The target was a DUF6375 family protein from Micromonosporaceae.

Target sequence: MKIWAGYGSEHSMNLVMIGHFATAGDAEAVEQAIEEMETVAHLEMEAGRLVVGEPSRRYPEALSNAIRALHLYSLGPTELEQFCYNVTTKRYDNTVIIRTDESDVSAYLKLLLDKGARIEVFSGHDFPEQAKSL

Starting binder: MSPEVRKISVDDGYFSLTFTLESDSDLLLIVKVQEVPLDDEETYYVDFFKFKNGDNGPIVDARIPKFPTKEEALETALKAIKEFLNS

A model of the two together, with the target as the first chain:
């Protein structure tokens, strides 16, 4: 079974992404960057400037400012809305764990890569015991 | 056993192309080519994410090179896709 090939229903993806960082400081910086992007994206969605399902070449100014401040220049139009998805992020020392029911997770992979994480991705549907042990 | 393309996505209103490819050895390759229209610069990024899709699913390769033109980005993406499909 494949994690990104259109797995049956939106509620059956149960993706788990794990970033292992060299330092707790790098993990914390990524956790904070995720929180900032999620905060700004939700505000822009509530204001109607970011529309989930309708990616746009015209980035809302607040999202552009956050991207510049965080130096996340590879985030494309389809990634901005991913920060509005139902995603849970937790940090334990040098490790960031991200859980989502969505199949589109490239924004989060890019944030993990920004600080050089070693990344693992698996479906909690296919590996329920591994997902539970986290 | 041969790799296969599982998903091709094209978005309206801006340039974006995503390929999701699998092999029989539990490798997953995602290639995404898109325009990133930030800072008055039209720049194209190609995401290359290769995963071992399974119980130890580490990212085997992760690269996000940028290109000044759509043609260069597509050419690079298609070359990588062809190599994966022929492996």
């Amino acid at each position: 079974m494949k994690i990104w090939a259109g797995y049956g229903s939106e509620h059956s993806m149960n993706l788990v992404m794990i970033g292992h960082f060299a330092t707790a400081g790098d993990a914390e910086a990524v956790e904070q960057a995720i929180e900032e992007m999620e905060t700004v994206a939700h505000l822009e969605m509530e204001a109607g400037r970011l529309v989930v399902g309708e990616p746009s070449r015209r980035y809302p100014e607040a999202l552009s400012n956050a991207i510049r401040a965080l130096h996340l220049y590879s985030l494309g139009p389809t990634e901005l809305e991913q920060f509005c998805y139902n995603v849970t992020t937790k940090r334990y020392d040098n490790t960031v764990i991200i859980r989502t029911d969505e199949s589109d997770v490239s924004a989060y992979l890019k944030l993990l890569l920004d600080k050089g994480a070693r990344i693992e991705v698996f479906s909690g549907h296919d590996f329920p015991e591994q997902a539970k042990s986290l | 056993m041969s790799p296969e393309v599982r998903k091709i996505s094209v978005d309206d209103g801006y340039f974006s192309l995503t390929f999701t490819l699998e092999s029989d050895s539990d490798l997953l390759l995602i290639v995404k080519v898109q325009e990133v229209p930030l800072d008055d610069e039209e720049t194209y990024y190609v995401d290359f994410f290769k995963f071992k899709n399974g119980d130890n699913g580490p990212i085997v390769d992760a690269r996000i090179p940028k290109f000044p033109t759509k043609e260069e980005a597509l050419e690079t993406a298609l070359k990588a896709i062809k190599e994966f499909l022929n492996s």

The structures and binding effects described here were computed, and none should be taken as an experimental finding.

The first step changed the binder's glutamate 22 to glutamine and valine 36 to leucine, after which it was predicted to hold the target about as tightly as the starting design. Glu22 had rested against the target's Lys2, whereas Gln22 found no lasting partner. The longer Leu36 kept the target's Gly76 and exchanged Leu75 for Ser74. The pose shifted, trading some contacts for others, and neither mutation was kept.

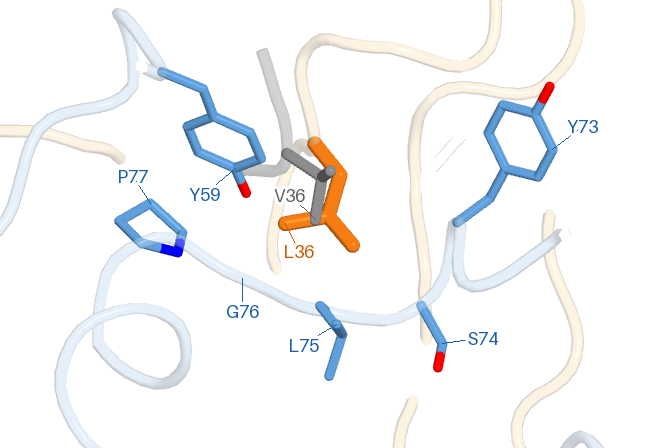
Valine 36 to leucine beside target residues Tyr73 to Pro77, with the old side chain gray, the new one orange and the target's residues blue. Each close-up shows one of several predicted models, with close polar atoms joined by dashes; the description keeps to bonds found in a majority of the models.

With glycine 13 changed to threonine and glycine 57 to phenylalanine, the variant performed far worse in the prediction than the starting design. No reliable pose emerged. Both glycines lay in loops, Gly13 just grazing the target's Arg57 and Gly57 making no steady contact. Glycine allows turns that other residues resist, so either replacement may have strained a loop.

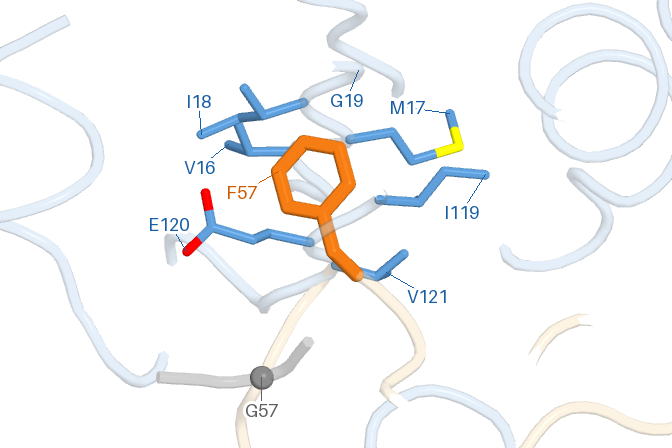
Glycine 57 to phenylalanine, superposed on the earlier pose, near the target's Val16 to Gly19 and Ile119 to Val121.

For glutamine 34 to leucine with aspartate 47 to glutamine, predicted binding fell sharply. The complex could not be modelled with confidence. Gln34 had hydrogen-bonded to the target's Glu79, which a leucine side chain cannot do. Asp47 had sat close to that same acid but also formed a salt bridge with the target's Lys110, so any relief from repulsion would have cost an ion pair.

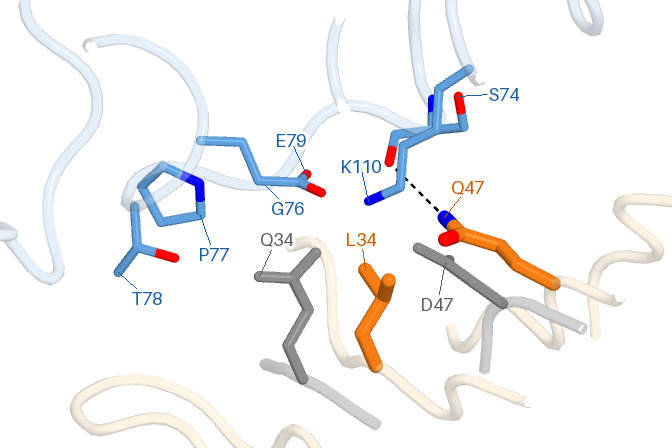
Glutamine 34 to leucine and aspartate 47 to glutamine, with the target's Thr78, Glu79 and Lys110.

After threonine 20 to valine and proline 37 to leucine, the binder was predicted to grip more tightly than the starting design. Position 20, in the second strand, had no steady target contact either way. In the third strand, Pro37 had touched the target's Arg57, Tyr59 and Pro77, while Leu37 lay against Arg57 and Arg58, whose long aliphatic stems can suit a leucine. The binder's Asp40 also gained a salt bridge to target Arg58, and its Asn56 reached target Phe127 and Gln130. Both mutations were carried forward, their contributions unseparated.

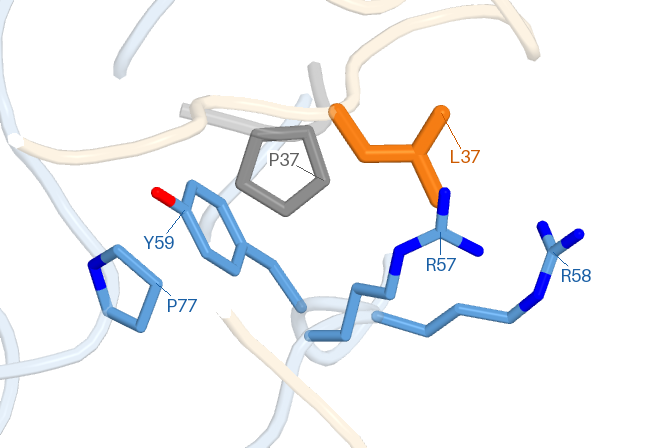
Proline 37 to leucine among the target's Arg57, Arg58, Tyr59 and Pro77.

The variant with tyrosine 14 to proline and alanine 62 to leucine did better in the model than the best design so far. Pro14 gave up the tyrosine's contacts with the target's Pro55, Arg57, Pro77 and Thr78, but the pose shifted and the binder's Phe15 moved onto target Pro55, Ser56 and Arg57. Ala62 had reached only the target's Leu113, and Leu62 added Leu109 and Lys110. Fuller hydrophobic cover of that helix may have helped, as may the rearranged loop. Both mutations were kept.

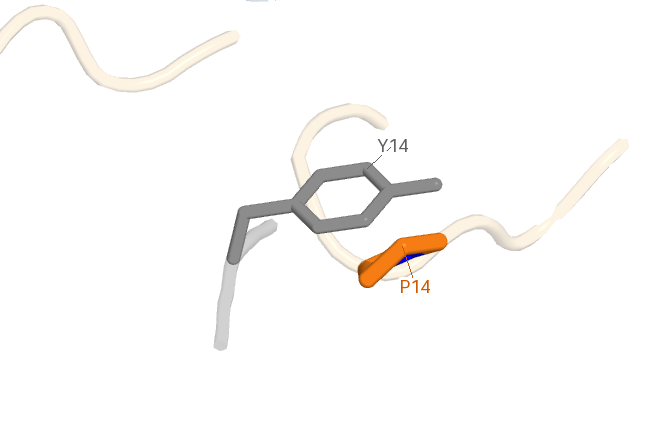
Tyrosine 14 to proline, with the earlier binder superposed on the variant's pose and no target residue near enough to draw.

On changing leucine 37 to methionine and leucine 62 to tyrosine, computed binding went down. Met37 held the target's Arg57 but let go of Arg58, and the binder's Asp40 lost its bridge to that arginine. Tyr62 retained only the target's Leu113, suggesting that a flat ring fitted the helix less well than a branched chain. Either loss could have been responsible.

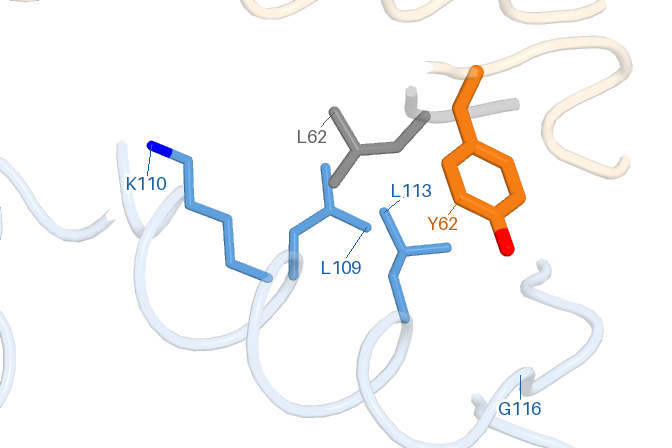
Leucine 62 to tyrosine against the target's Leu109, Lys110 and Leu113.

The next step changed phenylalanine 15 to proline, isoleucine 30 to histidine and asparagine 56 to isoleucine, and the modelled hold was much looser than that of the best design so far. Pro15 stayed on the target's Pro55, Arg57 and Pro77 but lost Ser56. His30 touched the target's Met1 instead of Ile3, and Ile56 added target Phe122 and Phe127 to Gln130. Removing the aromatic ring at 15 was a plausible cause, though the contacts changed little for so large a drop.

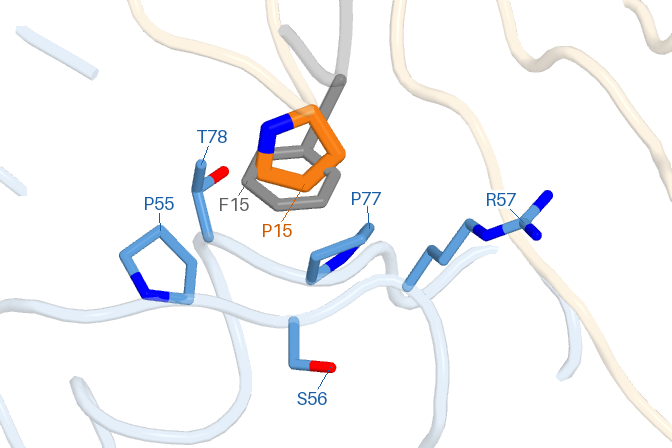
Phenylalanine 15 to proline beside the target's Pro55, Ser56, Arg57 and Pro77.

Pairing asparagine 56 to isoleucine with proline 58 to alanine gave a variant predicted to be on par with the best design so far. Ile56 again lay on the target's Phe122 and Phe127, a reasonable setting for a hydrophobic residue. Ala58 lost the proline's contact with target Phe122 but preserved the backbone hydrogen bond to Val121, which needs no particular side chain. Neither mutation was retained.

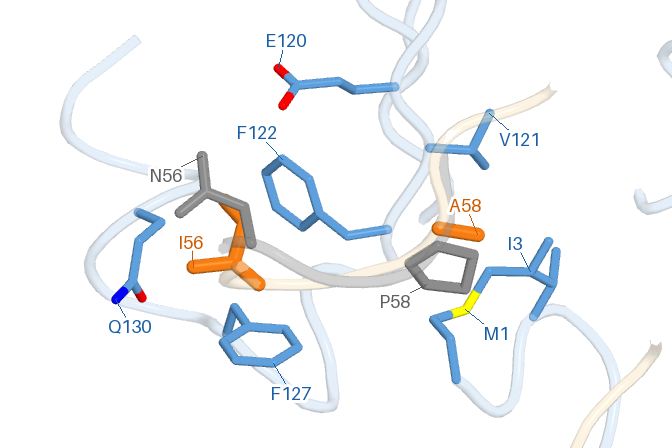
Proline 58 to alanine and asparagine 56 to isoleucine near the target's Val121, Phe122, Phe127 and Gln130.

With phenylalanine 15 to proline, aspartate 47 to leucine and proline 58 to alanine, expected binding dropped steeply. Pro15 left the target loop around Arg57 and touched only Thr78. Leu47 lay against the target's Lys110 without a charge to pair with it, and Ala58 only brushed target Glu120 and Val121. Since Ala58 had just been tolerated, positions 15 and 47 were the likelier causes.

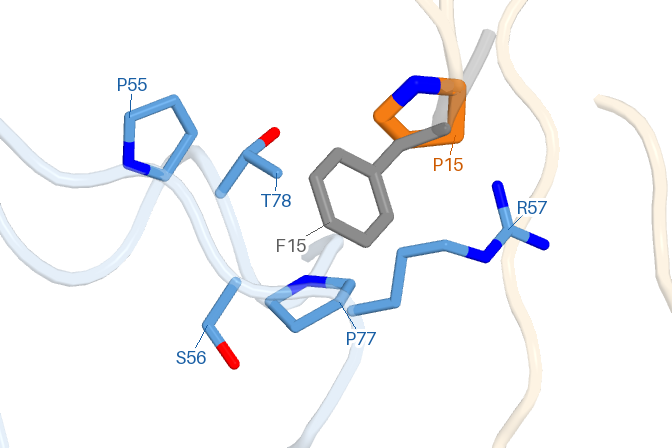
Phenylalanine 15 to proline with the target's Pro55 to Arg57, Pro77 and Thr78.

After phenylalanine 49 to leucine and glycine 57 to serine, the predicted grip was far weaker than that of the best design so far. No dependable pose was found. Phe49 had covered the target's Ser106 and Leu109 from the fourth strand, and leucine may have been too small to do so. Gly57 had only skimmed target Phe127, so any harm from serine more probably concerned the loop's shape.

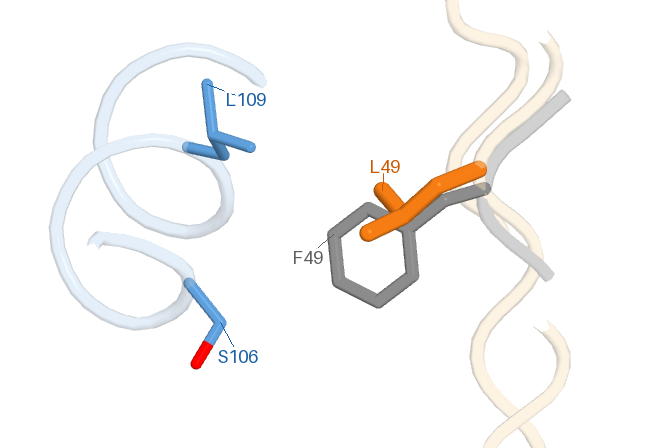
Phenylalanine 49 to leucine, superposed on the earlier pose, beside the target's Ser106 and Leu109.

The variant combining arginine 6 to leucine, isoleucine 30 to histidine and asparagine 56 to isoleucine fared far worse in the calculation than the best design so far. Neither residue at 6 had a steady target contact, His30 hardly reached the target's Met1, and Ile56 settled on target Phe122, Phe127 and Gln130 as before. The pose shifted, however, and the binder's Phe15 came off target Pro55, Ser56 and Arg57. The contacts did not reveal which mutation drove that movement.

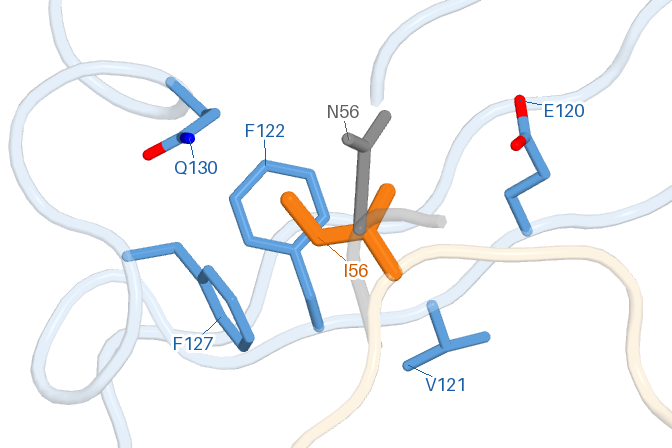
Asparagine 56 to isoleucine near the target's Phe122, Phe127 and Gln130.

For lysine 32 to methionine with aspartate 40 to serine, modelled binding declined heavily. The binder could not be placed with any certainty. Lys32 had donated a hydrogen bond to the target's Thr78, and Asp40 had paired with target Arg58. Methionine has no such donor and serine no charge, so the loss of these polar links may have mattered.

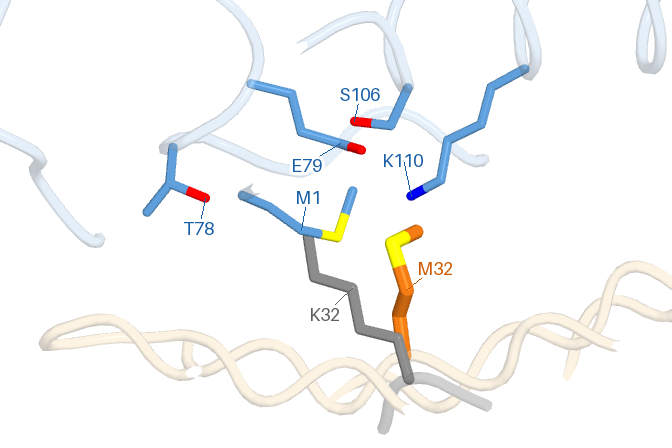
Lysine 32 to methionine near the target's Thr78 and Glu79.

After leucine 37 to phenylalanine and isoleucine 59 to valine, the binder was expected to hold about as firmly as the best design so far. Phe37 exchanged the target's Arg58 for Tyr59 and Pro77, kept Arg57 and made a backbone hydrogen bond to Tyr59. Perhaps offsetting this, the binder's Glu35 lost its bridge to target Arg57, and its Lys32 and Gln34 lost hydrogen bonds. Val59, like the isoleucine, only grazed target Ile119 and Glu120. Neither mutation was adopted.

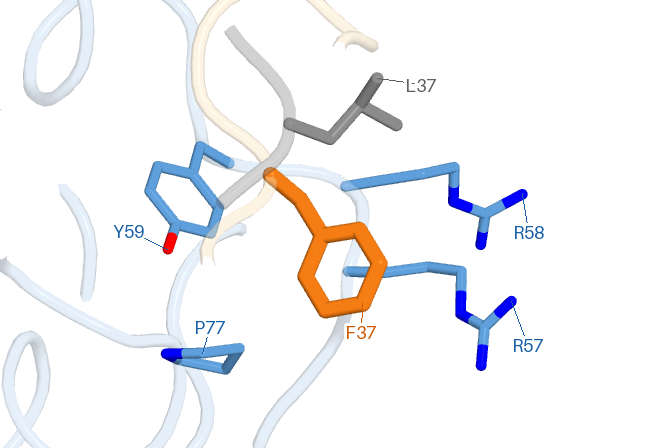
Leucine 37 to phenylalanine among the target's Arg57, Arg58, Tyr59 and Pro77.

Leucine 37 to phenylalanine together with asparagine 56 to isoleucine also performed level with the best design so far in the prediction. Phe37 repeated its contacts, and the same polar links were lost. Ile56 lay on the target's Glu120, Phe122 and Gln130, with a backbone hydrogen bond to Glu120. The extra packing brought no evident benefit, and the pair was dropped.

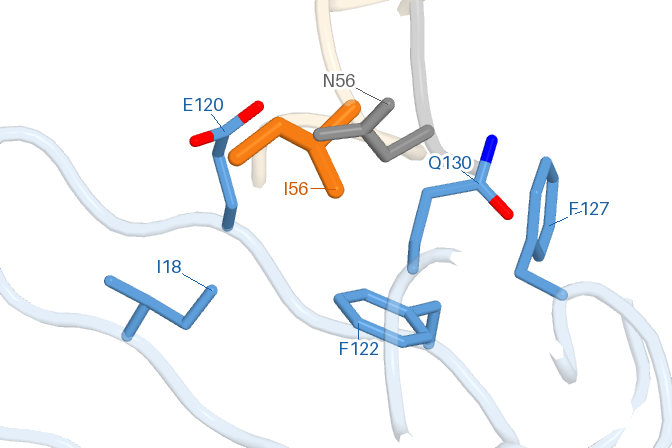
Asparagine 56 to isoleucine with the target's Glu120, Phe122, Phe127 and Gln130.

On changing aspartate 47 to glycine, phenylalanine 49 to leucine and isoleucine 59 to leucine, predicted binding went down a long way. No trustworthy pose remained. Ile59 had scarcely met the target, but the other mutations removed the acid facing target Lys110 and the ring on Ser106 and Leu109. Together they may have undone the fourth strand's hold on that helix, and glycine may also have loosened the strand itself.

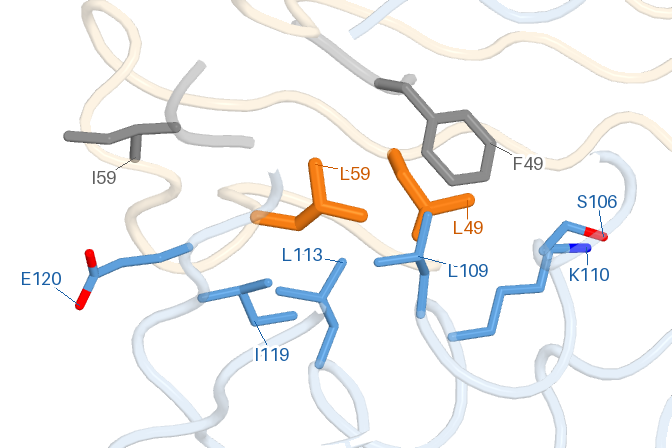
Phenylalanine 49 to leucine and isoleucine 59 to leucine, with the target's Ser106, Leu109, Ile119 and Glu120.

After isoleucine 30 to asparagine and phenylalanine 49 to leucine, the computed hold was much looser than that of the best design so far. Asn30 left the target's Ile3 for Met1 and a hydrogen bond to the Lys2 backbone. Leu49 abandoned target Ser106 and Leu109 for Met1, and the binder's Pro58 lost its backbone bond to target Val121. Every variant with Leu49 had fared badly, which pointed to a need for the ring, although that mutation was never tested alone.

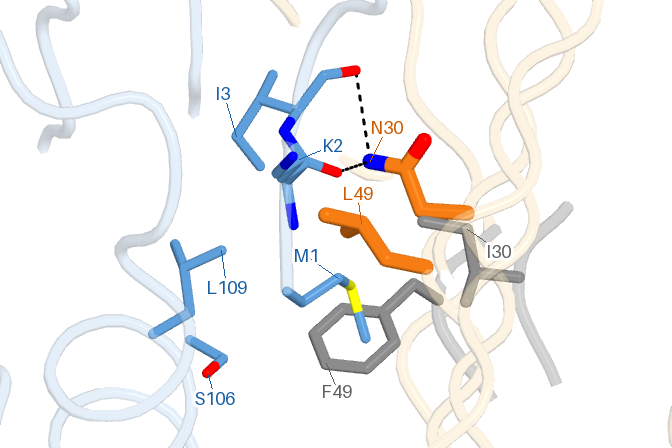
Phenylalanine 49 to leucine and isoleucine 30 to asparagine, with the target's Met1 to Ile3, Ser106 and Leu109.

The variant with isoleucine 30 to histidine, glutamate 42 to phenylalanine and proline 58 to phenylalanine was predicted to outperform the best design so far. Phe58 kept the backbone bond to the target's Val121 and moved from Phe122 onto Ile3 and Trp4, good hydrophobic partners for a ring. Phe42 lay on target Arg57, where Glu42 no longer had a steady contact, and His30 traded target Ile3 for Met1. The binder's Ser25 also gained a backbone bond to target Ala5. All three mutations were kept. His30 had appeared in two poor variants, so its effect probably depended on its companions.

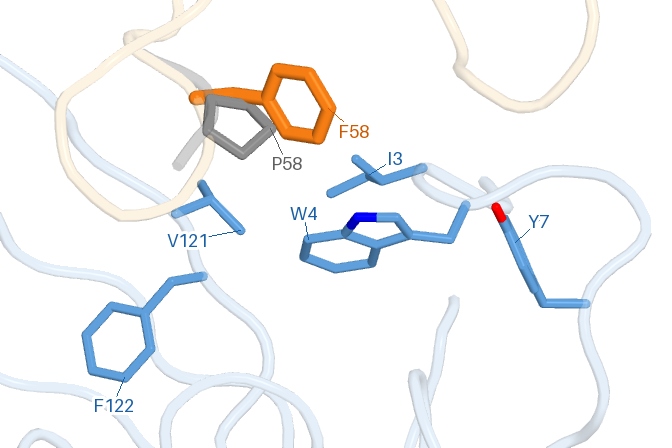
Proline 58 to phenylalanine among the target's Ile3, Trp4, Val121 and Phe122.

With leucine 27 to threonine, phenylalanine 58 to proline and isoleucine 64 to lysine, expected binding fell drastically. The model gave no convincing pose. Leu27 had lain along the target's Met1 to Ile3, bonding to the Ile3 backbone, so shrinking it and Phe58 probably uncovered the target's N-terminal segment. Ile64 had rested on target Ser74, Lys110 and Leu113, where a lysine risked repulsion from Lys110. Pro58 had served in earlier designs, so it was unlikely to be the whole explanation.

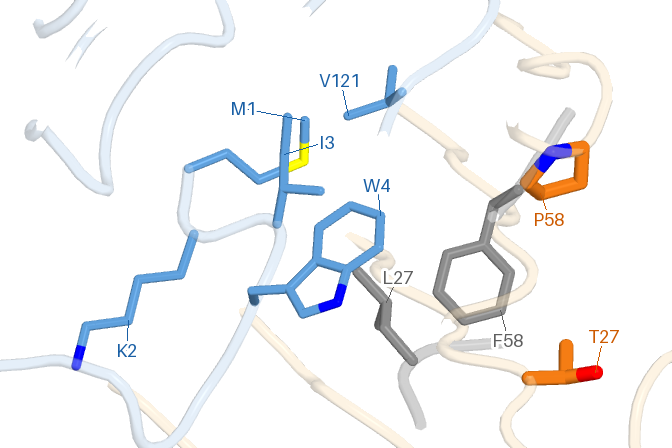
Phenylalanine 58 to proline and leucine 27 to threonine beside the target's Met1 to Trp4 and Val121.

The best design overall carried Pro14, Val20, His30, Leu37, Phe42, Phe58 and Leu62. It was predicted to bind far better than the starting design, with a confidently modelled interface.

Final binder: MSPEVRKISVDDGPFSLTFVLESDSDLLLHVKVQEVLLDDEFTYYVDFFKFKNGDNGFIVDLRIPKFPTKEEALETALKAIKEFLNS

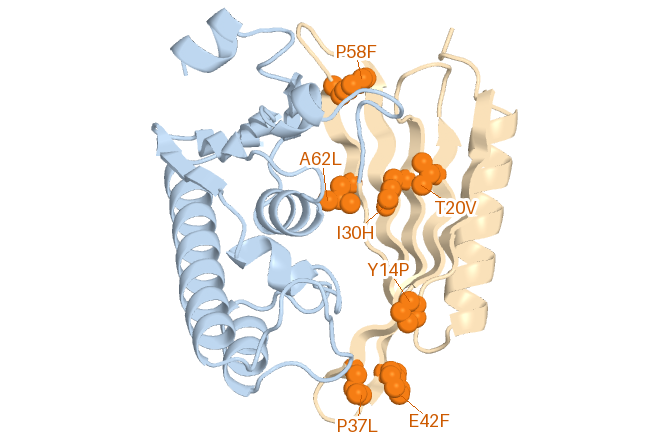
The whole final complex, with the target pale blue, the binder pale orange and the side chains that differ from the start as orange spheres.

Taken together, the predictions favored hydrophobic cover on three parts of the target. Its helix from Ser106 to Leu113 took the binder's Phe49, Leu62 and Ile64. Its N-terminal segment took the binder's Leu27, Phe51 and Phe58, with backbone bonds from Ser25 and Leu27. Its loop around Arg57 took aromatic rings at binder positions 15 and 42 and leucine or phenylalanine at 37. Alongside these, the backbone of binder residues 58 and 60 paired with target Val121 and Ile119, and the binder's acids at 35, 39, 40 and 47 met target Arg57, Arg68, Arg58 and Lys110, respectively.

The predictions went against replacing Gly57 or Asp47 in the binder, and against proline at 15 or leucine at 49. Less firmly, they disfavored tyrosine at 62, lysine at 64 and stripping polar groups from 32, 34 and 40. Because mutations always came in groups, these preferences remained inferences about each position.